# Nanobody substitutions at a strand surface of FliL

A phenylalanine projects from a β-strand of the flagellar protein FliL from Methylococcaceae, sharing the site with a tyrosine, some aliphatic side chains and a group of charged residues. Here a nanobody is modelled against that surface. All structures and binding changes are computed predictions, and none has been measured.

Target sequence: MRTIATLLLALLLNAAWAAEEHGSSHGSEGNAENAGPAVEYVLMEPPVVVNLNGARRYLRADVQMLVEGAENIARIKTHMPALRHTLIMLYANRDPATLSNVQEREKLRAETLAEITKTLDQYGSSEGLKDIFFSGFLVQ

Starting nanobody, numbered sequentially rather than by an antibody scheme: EVQLVESGGGLVQTGDSLRLSCAASGSISSAELSAWFRQAPGKQRELVARVLSDGNTYYADFAKVRFTISRDTAKQTVYLQMSSLRPEDTAVYYCAVLLERKLYWGQGTQVTVSS

Folding the sequences together gives this model.
């Protein structure tokens, strides 16, 4: 009676070793989810178009936002309408002459980053927003 | 399609200087942006510096005084000149270019700064 029970236990132990190799595969899945960086330049679409001071003057701006972190990217995309509204209010009725100068465009870029940051903080966090640049900038 | 290869990393001492190079397999003259990022162990990848097609630059706060980004479109190369290196600068440094609205990445080069 004891000898038969021992042989059955030995067979069960061999099956358990095979299962351990399969179990270790599951341990690495959490790390795979964090493998690559979540970094995106998010284009604000459509372009921001506003009237400027003066008759029939306008600005068309293509705004790129550097966002780091998957949750931060999703947050920015969710709140895009509020960000667009912020920029429409920021750009409207400016003097066109001050937008032709490279130094004034750099000042506007810095203001854009600051105002978007403030808007995102109202919706939770501006974390992950790291840079803004204009990929298109037309004053007519 | 472009491939990016970084070089110039290595082990240096606190206070040393190092120049990183990023060679592109094709033209980057029309790239909207060329950049260096870094990733320290256990941290997210972060922007170090970027340069636009018109030469305009932007630096992260930790880089503003000590690092200089440049590019040579004739050589299809992006540079990062690093000076006054500190142990906190230890990371893998990645080159990136934004070309036709797609961000291309290099494989990275290790920079290790000993105290």
């Amino acid at each position: 009676m004891r000898t038969i029970a021992t042989l059955l236990l030995a067979l069960l132990l061999n099956a358990a070793w095979a299962a351990e190799e399969h179990g270790s595969s599951h341990g690495s899945e959490g790390n795979a989810e964090n493998a690559g960086p979540a970094v995106e330049y998010v284009l604000m679409e459509p372009p921001v178009v506003v009237n400027l001071n003066g008759a029939r003057r306008y600005l068309r701006a293509d705004v790129q936002m550097l966002v780091e972190g998957a949750e931060n990217i999703a947050r920015i995309k969710t709140h895009m309408p509020a960000l667009r509204h912020t920029l429409i209010m920021l750009y409207a009725n400016r003097d066109p002459a001050t937008l032709s100068n490279v130094q004034e465009r750099e000042k506007l870029r810095a203001e854009t980053l600051a105002e978007i940051t403030k808007t995102l903080d109202q919706y939770g966090s501006s974390e992950g927003l790291k840079d803004i640049f204009f990929s298109g900038f037309l004053v007519q | 399609e472009v491939q990016l290869v970084e070089s110039g990393g290595g082990l240096v001492q606190t206070g040393d200087s190092l120049r990183l190079s990023c060679a592109a397999s094709g033209s980057i003259s029309s790239a909207e942006l060329s950049a260096w990022f870094r990733q320290a162990p256990g941290k997210q990848r972060e922007l170090v510096a970027r340069v636009l097609s018109d030469g305009n630059t932007y630096y992260a706060d930790f880089a503003k005084v000590r690092f200089t980004i440049s590019r040579d479109t004739a050589k299809q190369t992006v540079y990062l000149q690093m000076s006054s290196l500190r142990p906190e600068d230890t990371a893998v440094y990645y080159c990136a270019v934004l070309l036709e609205r797609k961000l291309y990445w290099g494989q990275g080069t290790q920079v290790t700064v000993s105290s």

That phenylalanine is FliL Phe133. In the starting model, nanobody Leu33 and Leu98 touch both it and FliL Tyr41, while the nanobody framework rests against FliL Pro37, Val39 and Leu66. Each mutant is made from, and compared with, the incumbent, meaning the best nanobody so far.

1. The CDR2 pair p.Arg50Lys and p.Leu52Ala is predicted to bind much more weakly. In the incumbent, nanobody Arg50 forms a salt bridge with FliL Asp131, despite the nearby positive charge of FliL Arg109, and nanobody Leu52 leans on FliL Phe133. Lysine keeps the charge with less reach, and alanine gives up hydrophobic surface. Either could matter, but the mutant cannot be placed reliably enough to read its contacts.

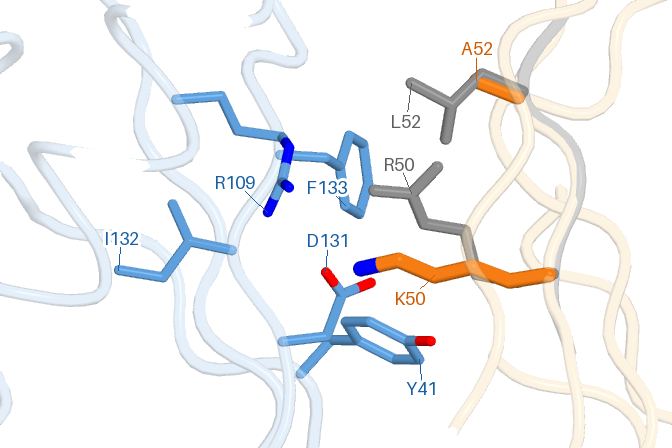
The p.Arg50Lys and p.Leu52Ala substitutions on the earlier pose, with old side chains gray, new ones orange, and FliL residues including Asp131 and Phe133 blue. Dashes in these pictures mark polar contacts in a single prediction; the text follows the consensus of the predictions, so the two can differ.

2. With p.Glu32Tyr in CDR1, predicted affinity decreases sharply. The glutamate only grazes FliL Gln64, Phe133 and Ser135, so lost contacts explain little. The mutant has no dependable pose, and my guess is that the ring is too bulky here.

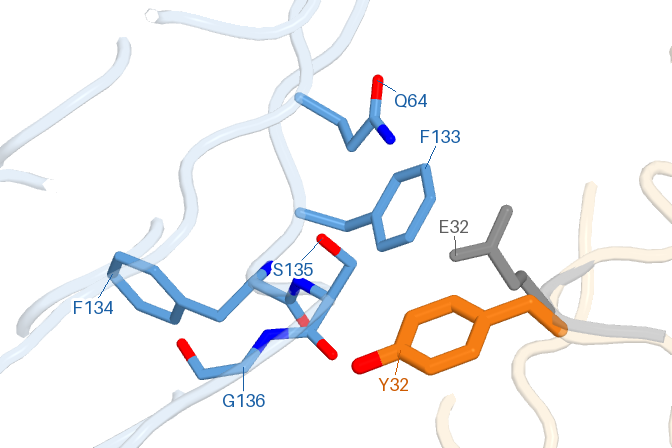
The p.Glu32Tyr substitution overlaid on the earlier pose beside FliL Gln64, Phe133 and Ser135.

3. Next door, p.Leu33Phe is predicted to bind far more weakly. The leucine fits against FliL Tyr41 and Phe133, whereas the phenylalanine mutant finds no convincing position. Both side chains are hydrophobic, which suggests that size and shape matter at this spot.

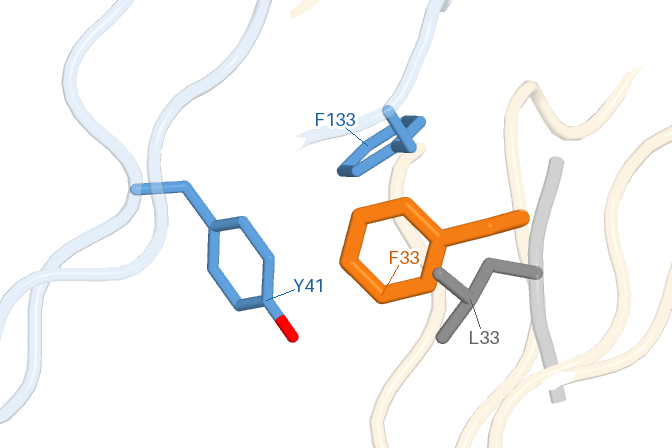
The p.Leu33Phe substitution with FliL Tyr41 and Phe133.

4. Combining p.Arg50His with p.Arg101Met in CDR3 greatly decreases predicted affinity. Histidine is short and mostly neutral, a poor replacement in the salt bridge to FliL Asp131, while nanobody Arg101 has only a glancing contact with FliL Leu43 to lose. I suspect position 50, but the pose is uncertain and the two effects cannot be separated.

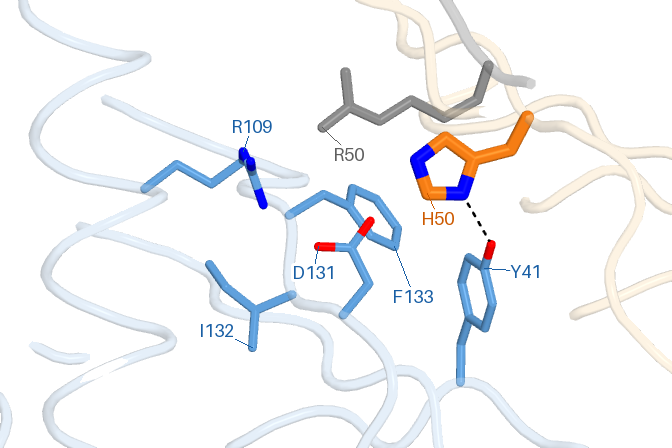
The p.Arg50His substitution near FliL Arg109, Asp131 and Ile132.

5. The CDR3 mutant p.Leu103Asn is predicted to bind much more weakly. The leucine lies against FliL Tyr41, and with asparagine no credible complex emerges. Since the two are similar in size, the likely cost is putting a polar amide where the ring had a nonpolar partner.

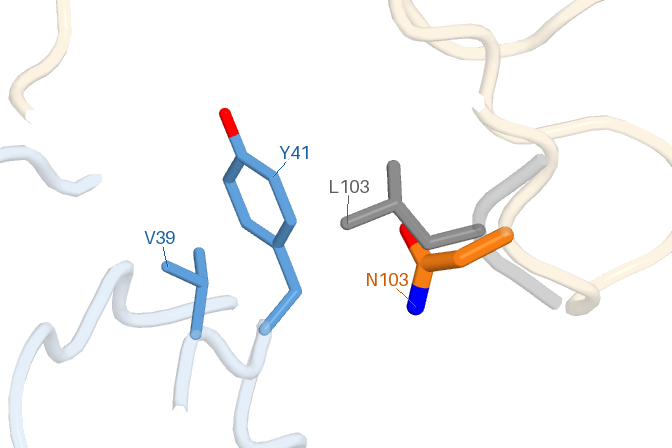
The p.Leu103Asn substitution on the earlier pose, with FliL Val39 and Tyr41.

6. For p.Asn56Lys in CDR2, predicted affinity decreases steeply. The asparagine just brushes FliL Glu106, so lysine might seem to offer a salt bridge, yet there is no trustworthy pose to show one. The contacts do not explain this loss.

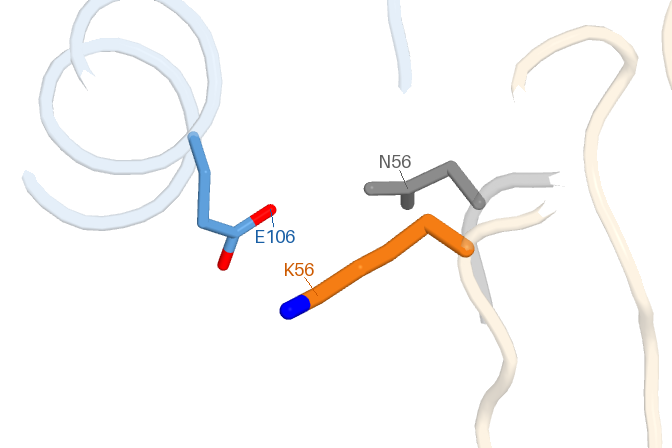
The p.Asn56Lys substitution beside FliL Glu106.

7. Together, p.Arg50Trp and p.Tyr58Leu in CDR2 give a mutant predicted to bind far more weakly. Nanobody Tyr58 lies along FliL Arg109 and Asp131 and hydrogen-bonds to the backbone of FliL Lys130. Leucine cannot make that bond, and tryptophan puts a large neutral ring in place of the salt bridge. Either change could account for the poorly defined complex.

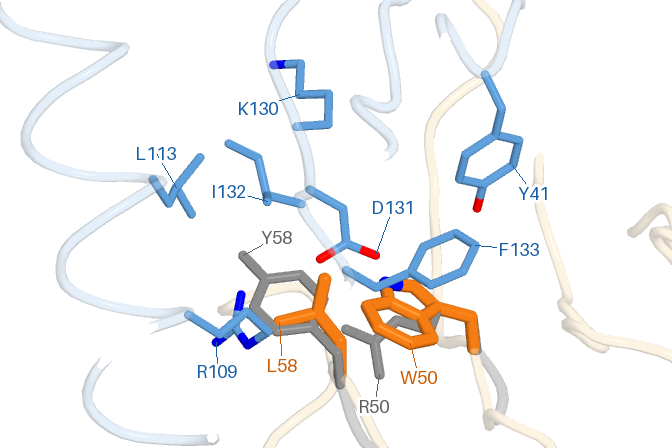
The p.Arg50Trp and p.Tyr58Leu substitutions on the earlier pose, near FliL Arg109, Lys130 and Asp131.

8. With p.Leu52Val and p.Arg101Asn, predicted affinity increases, and this mutant becomes the incumbent. Valine keeps the contact with FliL Phe133, while asparagine trades a faint touch on FliL Leu43 for a hydrogen bond to FliL Gln64. Pairing two amides is a plausible source of the gain, though neither substitution is tested alone. In this model nanobody Arg50 also hydrogen-bonds to the backbone of FliL Ile132, and nanobody Asn56 to FliL Glu106.

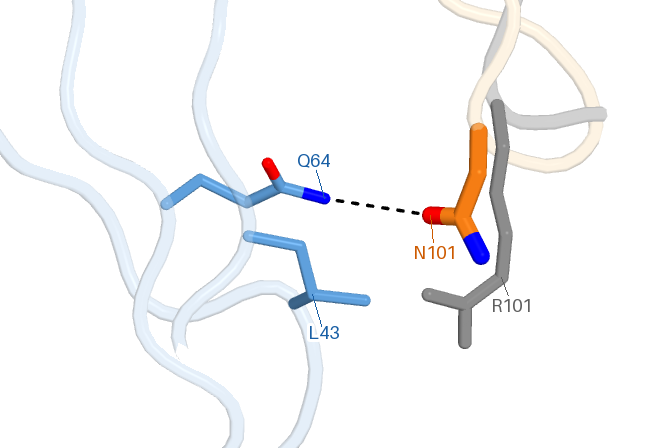
The p.Arg101Asn substitution with FliL Leu43 and Gln64.

9. The pair p.Arg50Lys and p.Asn56Arg is predicted to bind much more weakly. Arginine at nanobody position 50 engages both Asp131 and the Ile132 backbone of FliL, which lysine's single amino group may be unable to do. At position 56, a long cation replaces the amide bonded to FliL Glu106. The new contacts are unresolved, but both positions also figure in earlier losses.

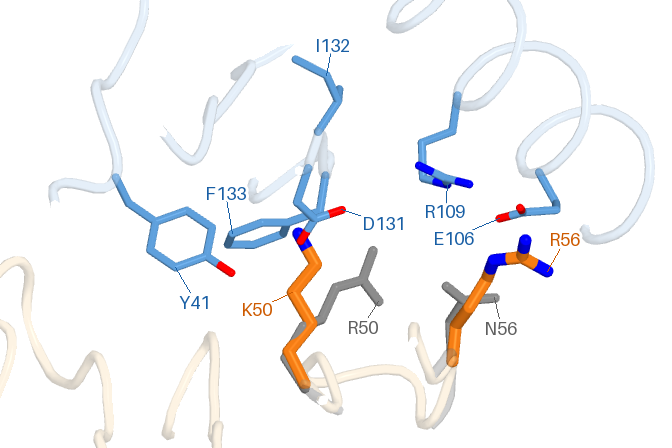
The p.Arg50Lys and p.Asn56Arg substitutions on the earlier pose, with FliL Glu106, Arg109 and Asp131.

10. The CDR3 mutant p.Leu99His is predicted to bind more tightly and takes over as incumbent. Neither side chain makes a consistent contact with FliL, so the interface offers no explanation. An effect on the loop's shape is possible, but that is conjecture.

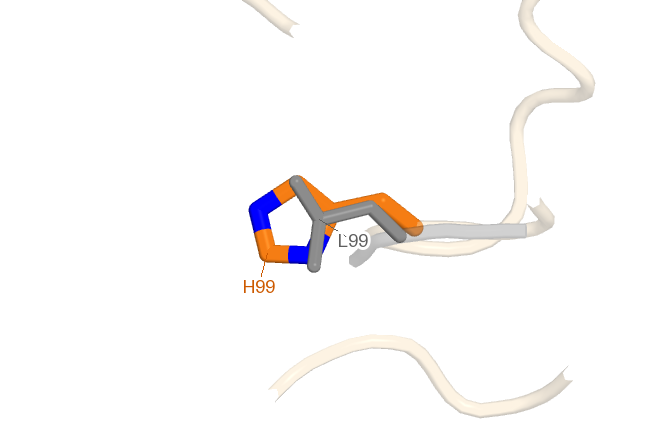
The p.Leu99His substitution, with no FliL residue close enough to be drawn.

11. Predicted affinity decreases greatly with p.Leu33Ile and p.Arg50Met. Methionine is long and flexible but has no charge to offer FliL Asp131. Isoleucine branches closer to the backbone than leucine and may sit less well against FliL Tyr41 and Phe133. With no reliable pose and two changes at once, I cannot apportion the loss.

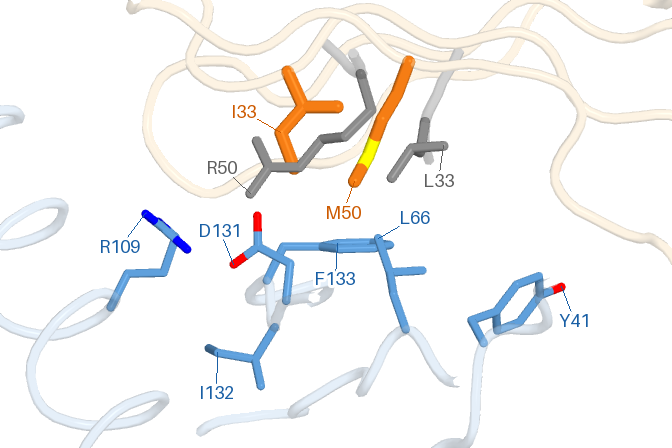
The p.Arg50Met and p.Leu33Ile substitutions near FliL Tyr41, Asp131 and Phe133.

12. Pairing p.Tyr58Val with p.Leu98Met in CDR3 increases predicted affinity, and both pass into the incumbent. Methionine retains the contacts with FliL Tyr41 and Phe133 and also reaches FliL Gln64. Valine loses the hydrogen bond to the FliL Lys130 backbone and only skims FliL Arg109 and Asp131, so the tyrosine appears dispensable here. Elsewhere, nanobody Glu32 gains packing against FliL Ser135, nanobody Arg45 meets FliL Val39, and nanobody Asn101 adds a hydrogen bond to FliL Ser135. The interface may be settling more closely, through either substitution or both.

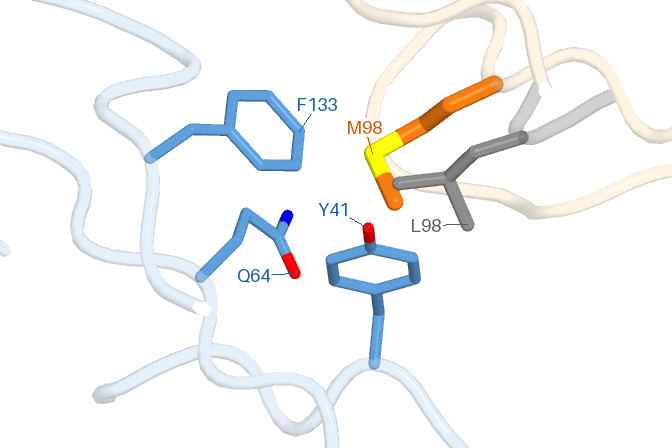
The p.Leu98Met substitution with FliL Tyr41, Gln64 and Phe133.

13. A mutant carrying p.Arg50Leu and p.Met98Phe is predicted to bind far more weakly. Leucine can make neither of arginine's polar links to FliL Asp131 and Ile132. A rigid phenyl ring may also fit poorly where methionine lies among FliL Tyr41, Gln64 and Phe133, although the modelled complex is too uncertain to confirm this.

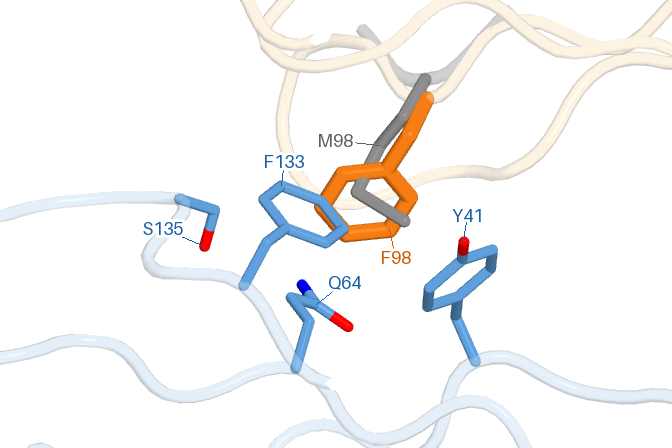
The p.Met98Phe substitution on the earlier pose, among FliL Tyr41, Gln64, Phe133 and Ser135.

14. With p.Asn56Phe and p.Leu103Asp, predicted affinity decreases sharply. Phenylalanine cannot hydrogen-bond to FliL Glu106, and aspartate brings a charge to the nonpolar contact with FliL Tyr41. No clear binding mode results, in keeping with the single mutants at both positions.

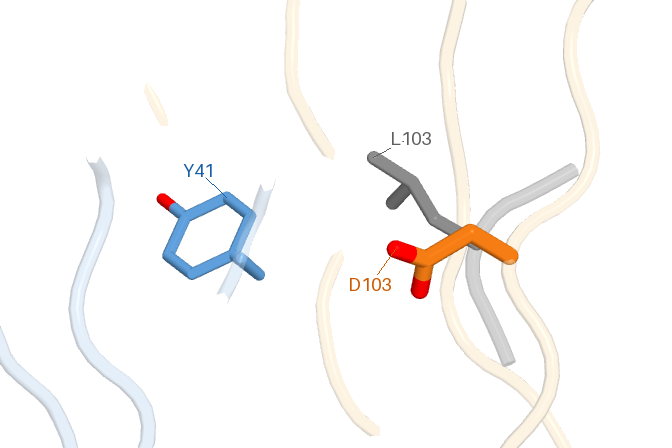
The p.Leu103Asp substitution overlaid on the earlier pose beside FliL Tyr41.

15. The CDR1 pair p.Glu32Gln and p.Leu33Lys is predicted to bind much more weakly. The incumbent's glutamate now rests on FliL Phe133 and Ser135, and its leucine on FliL Tyr41 and Phe133. Burying a lysine charge there seems costlier than turning an acid into an amide, but the mutant has no settled pose and neither change is isolated.

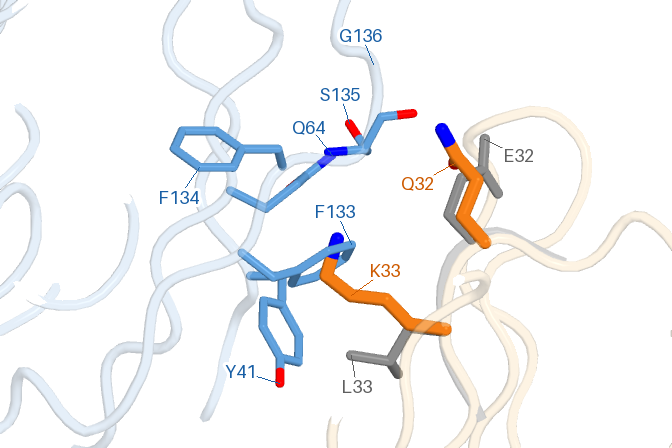
The p.Leu33Lys and p.Glu32Gln substitutions on the earlier pose, with FliL Tyr41, Phe133 and Ser135.

The best design overall is mutant 12, which carries p.Leu52Val, p.Tyr58Val, p.Leu98Met, p.Leu99His and p.Arg101Asn. It is predicted to bind far more tightly than the starting nanobody, with a confidently modelled interface.

Final sequence: EVQLVESGGGLVQTGDSLRLSCAASGSISSAELSAWFRQAPGKQRELVARVVSDGNTVYADFAKVRFTISRDTAKQTVYLQMSSLRPEDTAVYYCAVMHENKLYWGQGTQVTVSS

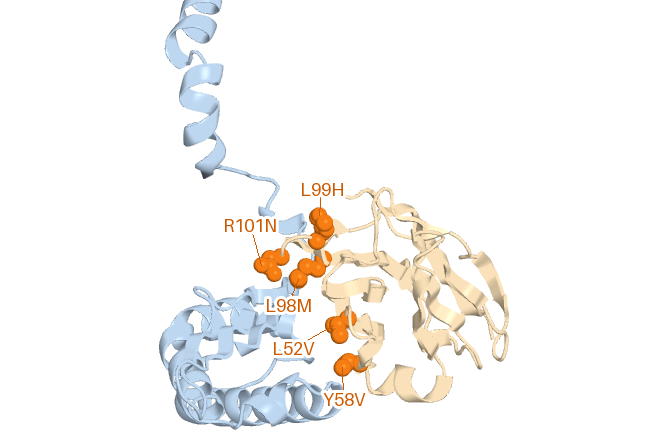
The whole final complex, with FliL pale blue, the nanobody pale orange, and side chains that differ from the start as orange spheres.

The predictions favor a binder that covers FliL Tyr41 and Phe133 with nonaromatic, hydrophobic side chains: leucine at nanobody positions 33 and 103, valine at 52 and methionine at 98. Framework residues Phe37, Arg45, Leu47 and Trp105 extend the packing over FliL Pro37, Val39 and Leu66, though none is varied here.

Around that core, the models favor specific polar partners. On the nanobody these are Asn101 for FliL Gln64 and Ser135, Asn56 for FliL Glu106, and Arg50 for FliL Asp131 and the Ile132 backbone. Every mutant lacking that arginine is predicted to bind far more weakly, although each also carries a second substitution. Nanobody position 32 does best with its original glutamate, 58 accepts valine, and 99 prefers histidine to leucine for reasons the contacts do not reveal. The predictions argue against aromatic rings at 32 and 33, and possibly 98, against polar or charged residues at 103, and against long cations at 56.